User: The target is a Rieske domain-containing protein from Sphingomonadales: MSDWVAAAPLDQLQRKKKLVVQVNGEDVLVCLFEGEVYAMADLCVHKHKRLSKGLIFQGKMICPGHQWAFDLKTGWEQQWSRCQPVYDTRVVDGTVEIFPVPRIIDSNPEGCAVQVG

The starting nanobody, numbered sequentially along its chain, is: QVQLVESGGGLVQTGDSLRLSCAASGRTSNIVIMGWFRQAPGKERELVAAIITLTGAQYYADFAKGRFTISRDNAKNMLYLRMSSLKPEDTAVYYCAAIEQPEDGDEVHYFDYWGQGTQVTVSS

Advisor: All structures and effects here are computed, from predicted complexes assessed at the interface, rather than measured.

User: What do I52D, D106E and V108L do together? The binder's I52, in CDR2, packs against target I62 and Q67. In CDR3, D106 grazes target K16 and K18, and V108 rests on target K17.

Advisor: They are predicted to impair binding severely, and no reliable pose emerges. Placing a charge against the nonpolar target I62 is a plausible cause, though the edits cannot be separated.

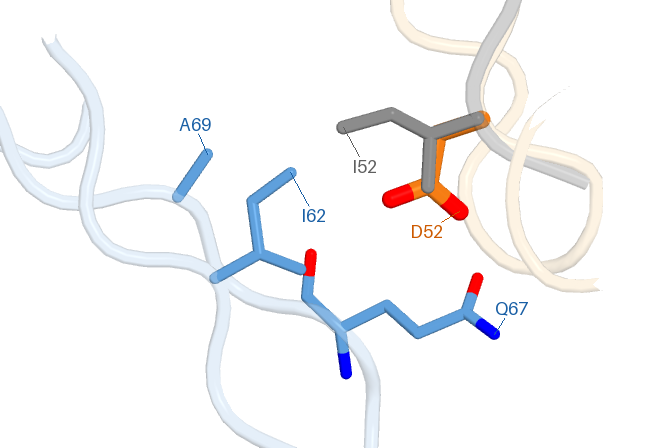
I52D overlaid on the earlier pose near target I62, Q67 and A69, with the old side chain gray, the new one orange and target residues blue. Dashes in these pictures mark polar contacts in a single prediction; the text counts only contacts that most of the models share.

User: What about I52L, Y59N and G105D? In CDR2, Y59 lies against target F57, Q58 and K60, while G105 in CDR3 brushes target K18 and S52.

Advisor: This design ranks lower. L52 keeps the isoleucine's partners and D105 forms a salt bridge with target K53, but N59 reaches only target Q58. Losing the aromatic ring's broad contact may outweigh the new charge pair.

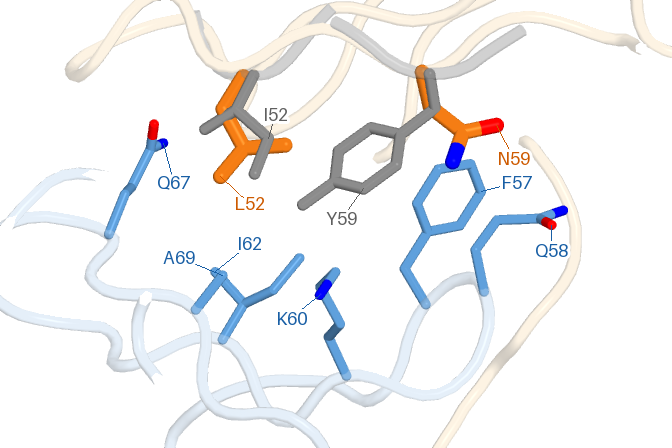
I52L and Y59N with target F57, Q58, K60, I62 and Q67.

User: And V32P, I52F, L54I and G105D? V32 in CDR1 contacts target L55 and Q67. L54 in CDR2 sits on target H66 and Q67, with a backbone hydrogen bond to Q67.

Advisor: A weaker binder is expected, in a different pose. F52 spreads over target L55, I62, P64 and Q67, and D105 makes a backbone hydrogen bond to target K53, but P32 and I54 have no lasting contact. The bulkier ring may displace its neighbors.

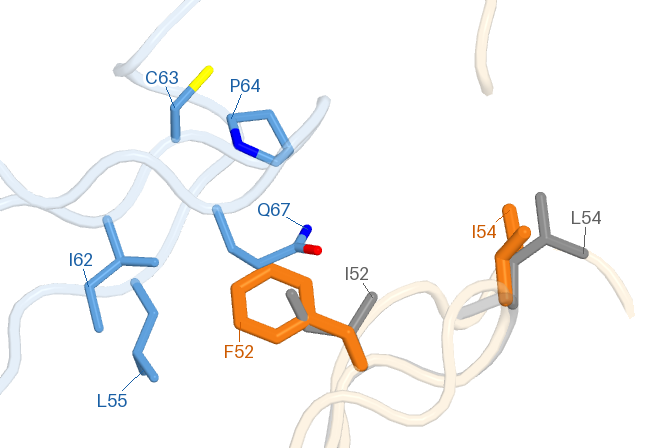
I52F and L54I near target L55, I62, P64 and Q67, with the old binder overlaid on the new pose.

User: How do I33V, Y59F and E103S fare? I33 in CDR1 touches target F57 and I62, Y59 covers target F57, Q58 and K60, and E103 in CDR3 has no stable contact.

Advisor: They are predicted to improve binding, and this becomes the current lead. V33 retains only target F57, F59 keeps all the tyrosine's partners, and S103 stays free. The binder's I99 also gains target L55. The tyrosine hydroxyl seems dispensable, but no single edit can take the credit.

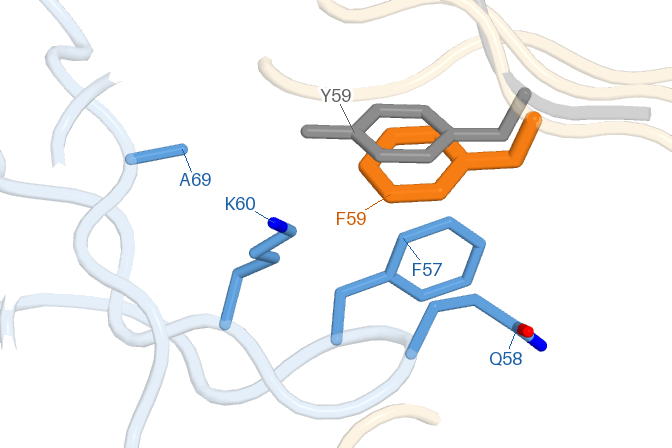
Y59F beside target F57, Q58 and K60.

User: What happens with L54F, F59I and D106H? L54 sits on target H66 and Q67, F59 on target F57, Q58 and K60, and D106 skims target K16.

Advisor: The design ranks far below the current lead. F54 and I59 keep the same partners, and H106 only brushes target K16, K17 and K18. The binder's A57 gains contact with target Q79, while its T55 loses a hydrogen bond there. That loss may contribute, but the contacts hardly explain so large a drop.

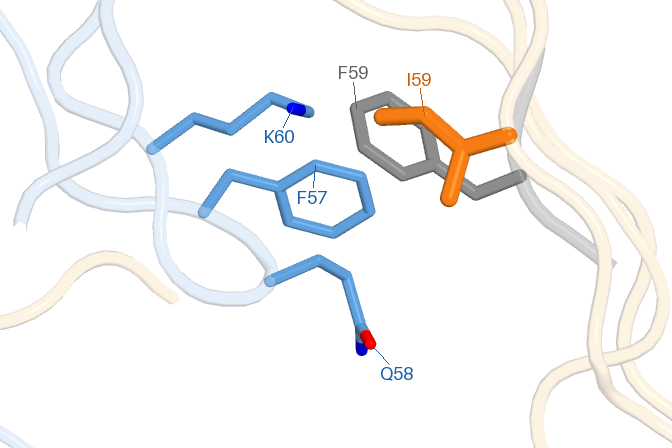
F59I with target F57, Q58 and K60.

User: What does Q101L do alone? This CDR3 glutamine leans on target P64.

Advisor: It is predicted to be neutral and is not kept. L101 touches target G54 as well as P64, so this spot seems to accept either a polar or a nonpolar side chain.

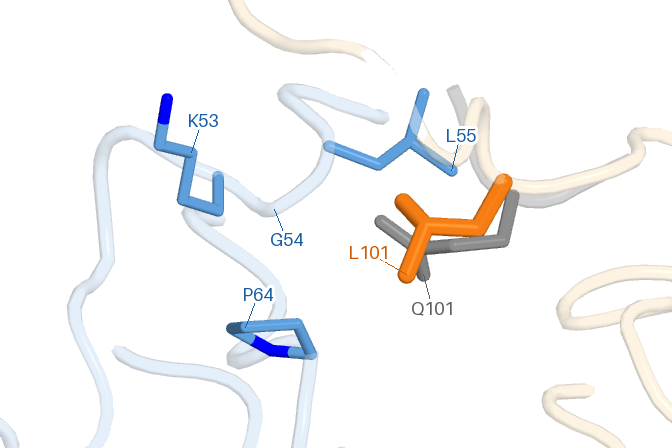
Q101L near target G54 and P64.

User: What about V32D, V33I, F59L and H109N? V32 meets target L55 and Q67, and V33 and F59 both touch target F57. H109 in CDR3 packs against target I56 and F57 and hydrogen-bonds to the I56 backbone.

Advisor: The set is predicted to be strongly deleterious, leaving no dependable pose. A charge beside target L55 and the removal of rings around target F57 could both contribute.

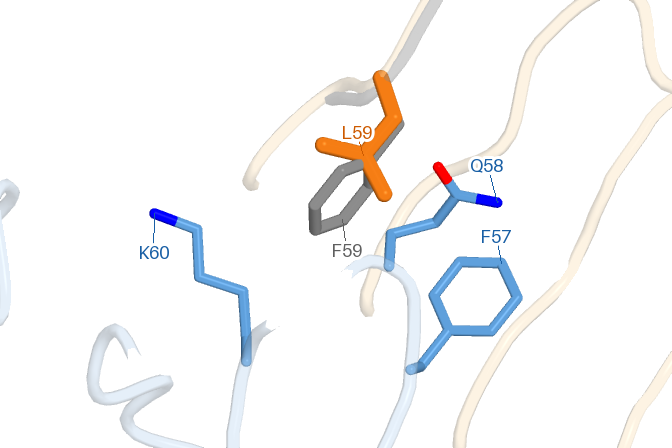
F59L overlaid on the earlier pose, beside target F57, Q58 and K60.

User: And V32I by itself, where valine contacts target L55 and Q67?

Advisor: It ranks lower. I32 keeps both partners, but the binder's P102 loses contact with target L55. The site is probably snug enough that an extra carbon crowds CDR3.

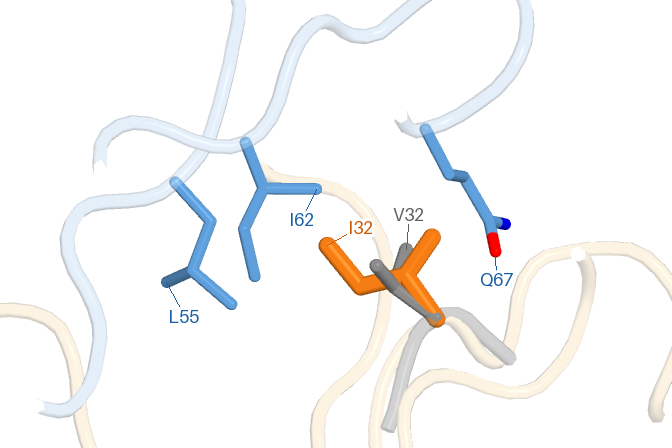
V32I among target L55, I62 and Q67.

User: What does T55S do? This CDR2 threonine rests on target Q67 and hydrogen-bonds to target Q79, including through the backbone.

Advisor: A much weaker binder is expected. S55 still touches target Q67, now hydrogen-bonds to it, and keeps the backbone bond to Q79, though the other bond to Q79 is gone. Threonine's methyl may hold the hydroxyl in position, but the contacts only partly account for the size of the effect.

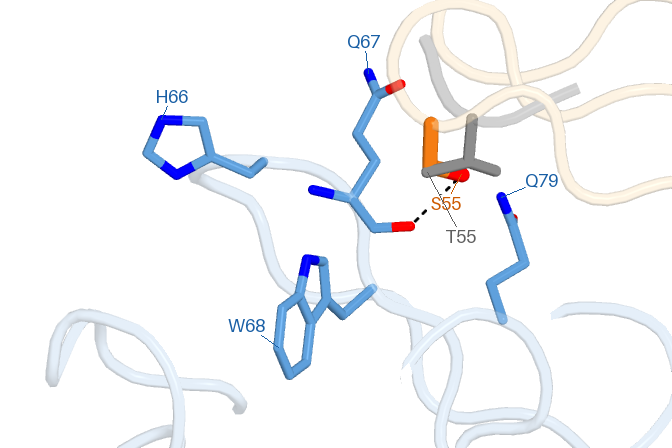
T55S with target H66, Q67, W68 and Q79.

User: And A57L? The binder's A57, in CDR2, only just reaches target Q79.

Advisor: This edit is predicted to be beneficial and joins the current lead. L57 packs against Q78 and Q79 in a target loop. The longer side chain likely fills space that alanine leaves empty, since even glutamines offer nonpolar carbons to lean on.

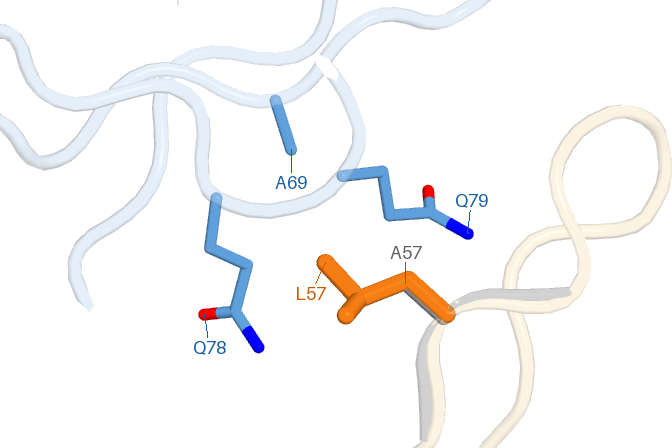
A57L beside target A69, Q78 and Q79.

User: How about I31L, V32A, L54F and V108T? I31 in CDR1 grazes target Q67. V32 contacts target L55 and Q67, L54 target H66 and Q67, and V108 target K17.

Advisor: Together they are predicted to impair binding greatly. L31 and F54 contact much what their predecessors did, but A32 barely reaches the valine's partners, and T108 leaves target K17 to skim L55. Alanine may underfill the site that isoleucine seems to crowd, though it is not tested alone.

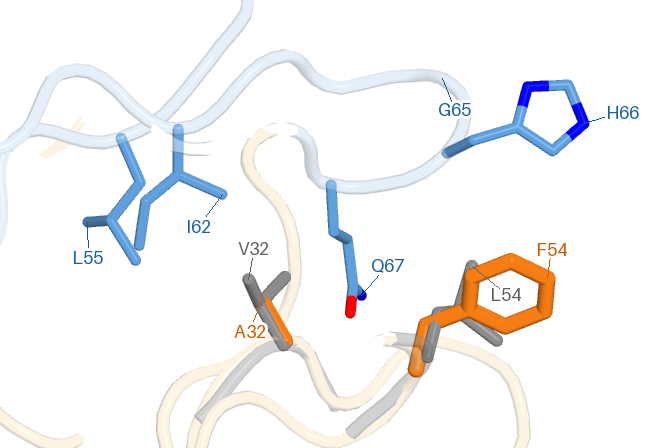
L54F and V32A near target L55, H66 and Q67.

User: What does F59I do on its own, replacing the ring against target F57, Q58 and K60?

Advisor: It ranks below the current lead. I59 has the same partners, and the binder's L57 even picks up target K60. A flat ring probably fits this surface better than a branched chain does.

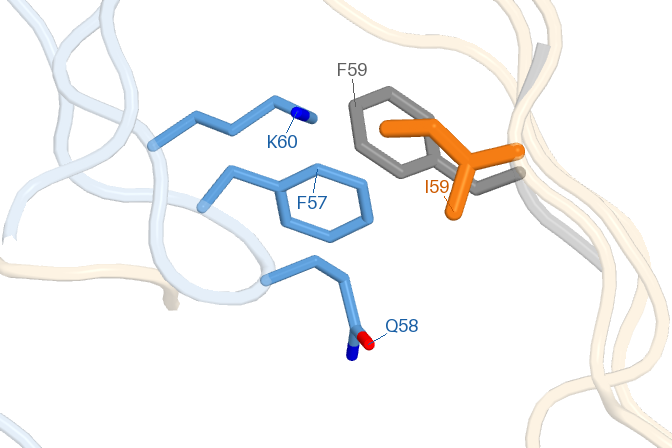
F59I against target F57, Q58 and K60.

User: What about A50Q, L54G, G56P and D106T? In CDR2, A50 touches target F57, L54 lies on target H66 and Q67, and G56 brushes target Q79. D106 grazes target K16 and K18.

Advisor: The predicted effect is severely deleterious, with no convincing pose. Glutamine may crowd target F57, glycine gives up the leucine's packing, and proline could distort CDR2.

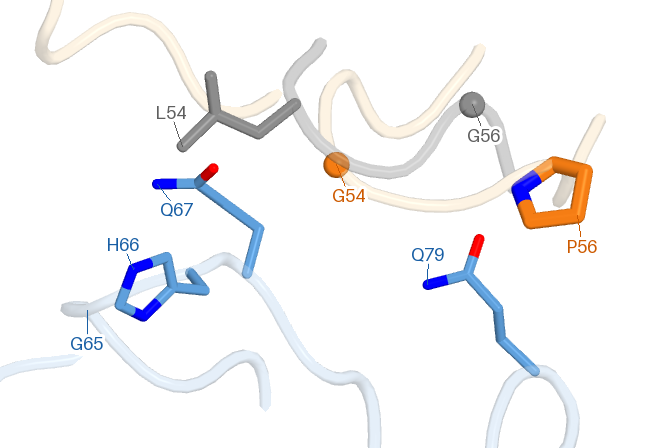
L54G and G56P with target G65, H66, Q67 and Q79.

User: And V32I, L54D and G105Q? V32 and L54 flank target Q67, also touching target L55 and H66 respectively, and G105 has a backbone hydrogen bond to target K18.

Advisor: This is expected to be a weaker binder. I32 keeps its partners and Q105 adds a hydrogen bond to target S52, but D54 loses target H66 and the binder's V108 loses target K17. V32I already ranks lower alone, so the other edits' effects are unclear.

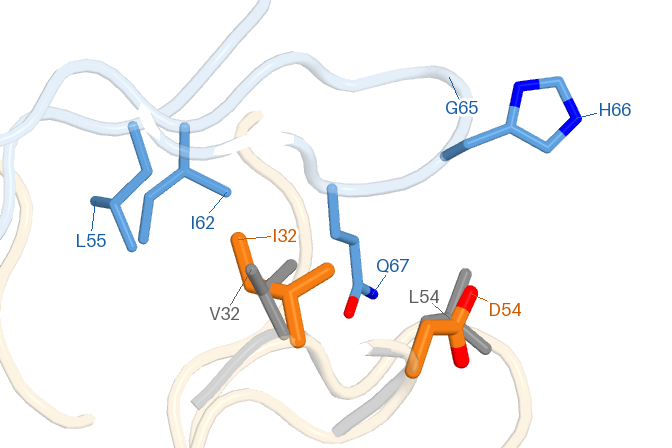
L54D and V32I around target L55, H66 and Q67.

User: What do V32M, I52Y and P102V do? V32 and the CDR3 residue P102 both contact target L55, and I52 sits on target I62 and Q67.

Advisor: The design ranks far lower and has no well-defined pose. Enlarging both 32 and 52 plausibly overfills the space around target Q67.

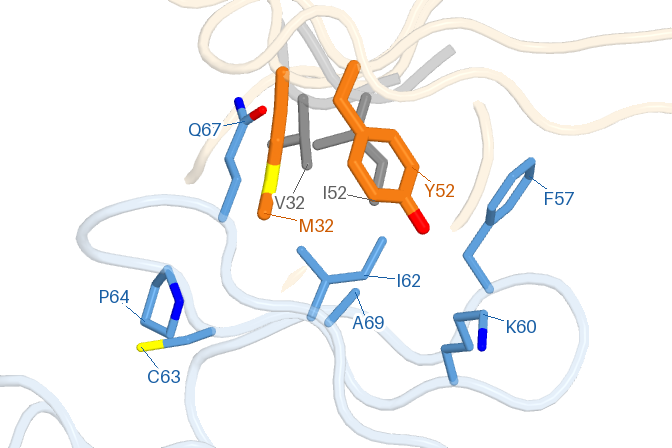
I52Y and V32M with target F57, I62, P64 and Q67.

User: How about V32T, I52F and D106E? V32 again starts on target L55 and Q67, I52 on target I62 and Q67, and D106 just within reach of target K16 and K18.

Advisor: Binding is predicted to be greatly impaired, and the pose shifts. F52 adds target L55 and F57, T32 trades its packing for a backbone hydrogen bond to target Q67, and E106 skims target K53. The binder's V33 and I99 lose target F57, although its Y110 gains it, and its L57 loses target Q78. The ring may make its contacts at its neighbors' expense.

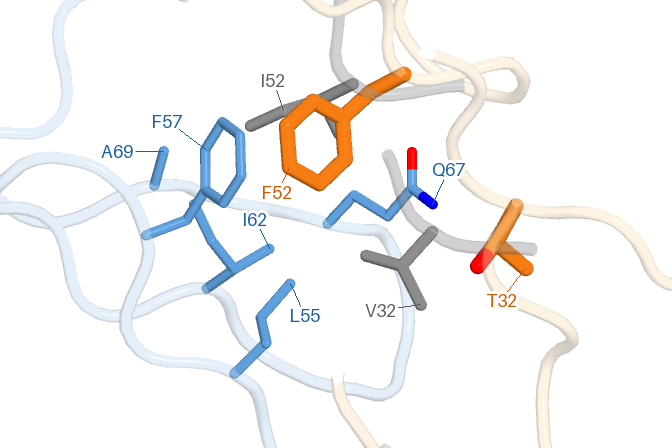
I52F and V32T among target L55, F57, I62 and Q67.

User: What about T53V, Q101L, P102R and V108S? T53 in CDR2 hydrogen-bonds to target Q67. In CDR3, Q101 touches target P64, P102 target L55, and V108 target K17.

Advisor: This design ranks higher and becomes the current lead. L101 covers target G54 and P64, V53 only grazes target Q67, R102 brushes target K53, and S108 has no lasting contact. Elsewhere, the binder's L47 loses target Q58, while its E107 gains packing on target K17 and K18 and a salt bridge to K18. CDR3 may settle into a better arrangement. Q101L alone is neutral on an earlier lead, and the other edits are not isolated.

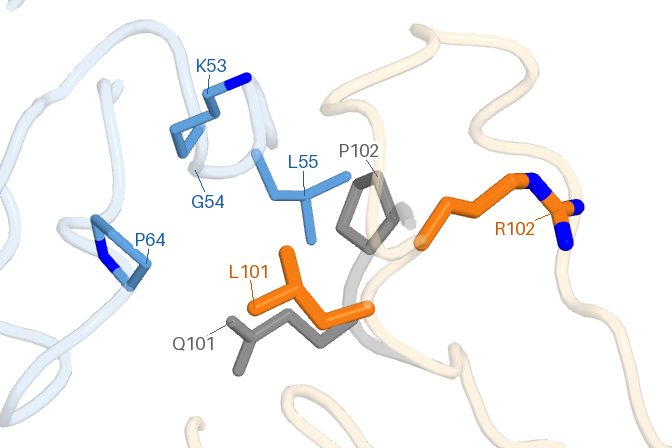
Q101L and P102R near target K53, G54, L55 and P64.

User: Which design is best overall, and what does this target want?

Advisor: The current lead ranks far above the start and has a confidently predicted interface. It carries I33V, T53V, A57L, Y59F, Q101L, P102R, E103S and V108S: QVQLVESGGGLVQTGDSLRLSCAASGRTSNIVVMGWFRQAPGKERELVAAIIVLTGLQFYADFAKGRFTISRDNAKNMLYLRMSSLKPEDTAVYYCAAIELRSDGDESHYFDYWGQGTQVTVSS

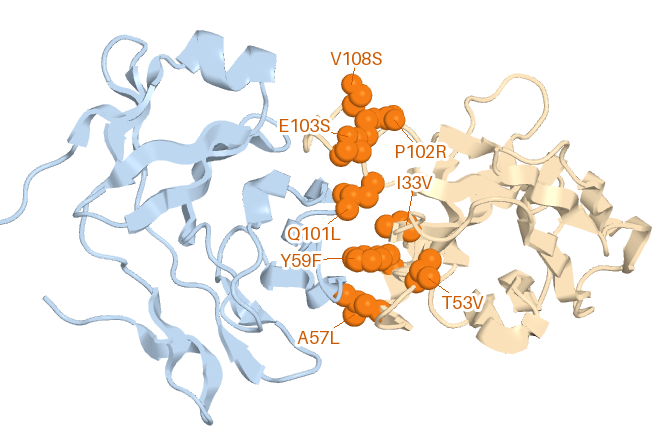
The final complex, with the target pale blue, the binder pale orange and side chains that differ from the start as orange spheres.

The predictions favor closely fitted nonpolar side chains over the target's strand residues L55, F57 and I62. Binder V33, A50, F59, I99 and F111 gather around target F57, and an aromatic ring is preferred at binder position 59. Binder V32 and I52 cover target I62 and Q67. Every design altering either ranks lower, though only V32I is tested alone.

In CDR2, the predictions favor threonine at 55 to hydrogen-bond with target Q79 and leucine at 57 to reach target Q78. Binder L54 holds target H66 and Q67, and no design replacing it ranks higher. CDR3 appears more tolerant, accepting glutamine or leucine at 101, while its acidic E107 pairs with target K18.

The changes to avoid are extra bulk or charge at binder positions 32 and 52, serine at 55, and loss of the ring at 59. New hydrogen bonds or salt bridges do not appear to make up for disturbing that core.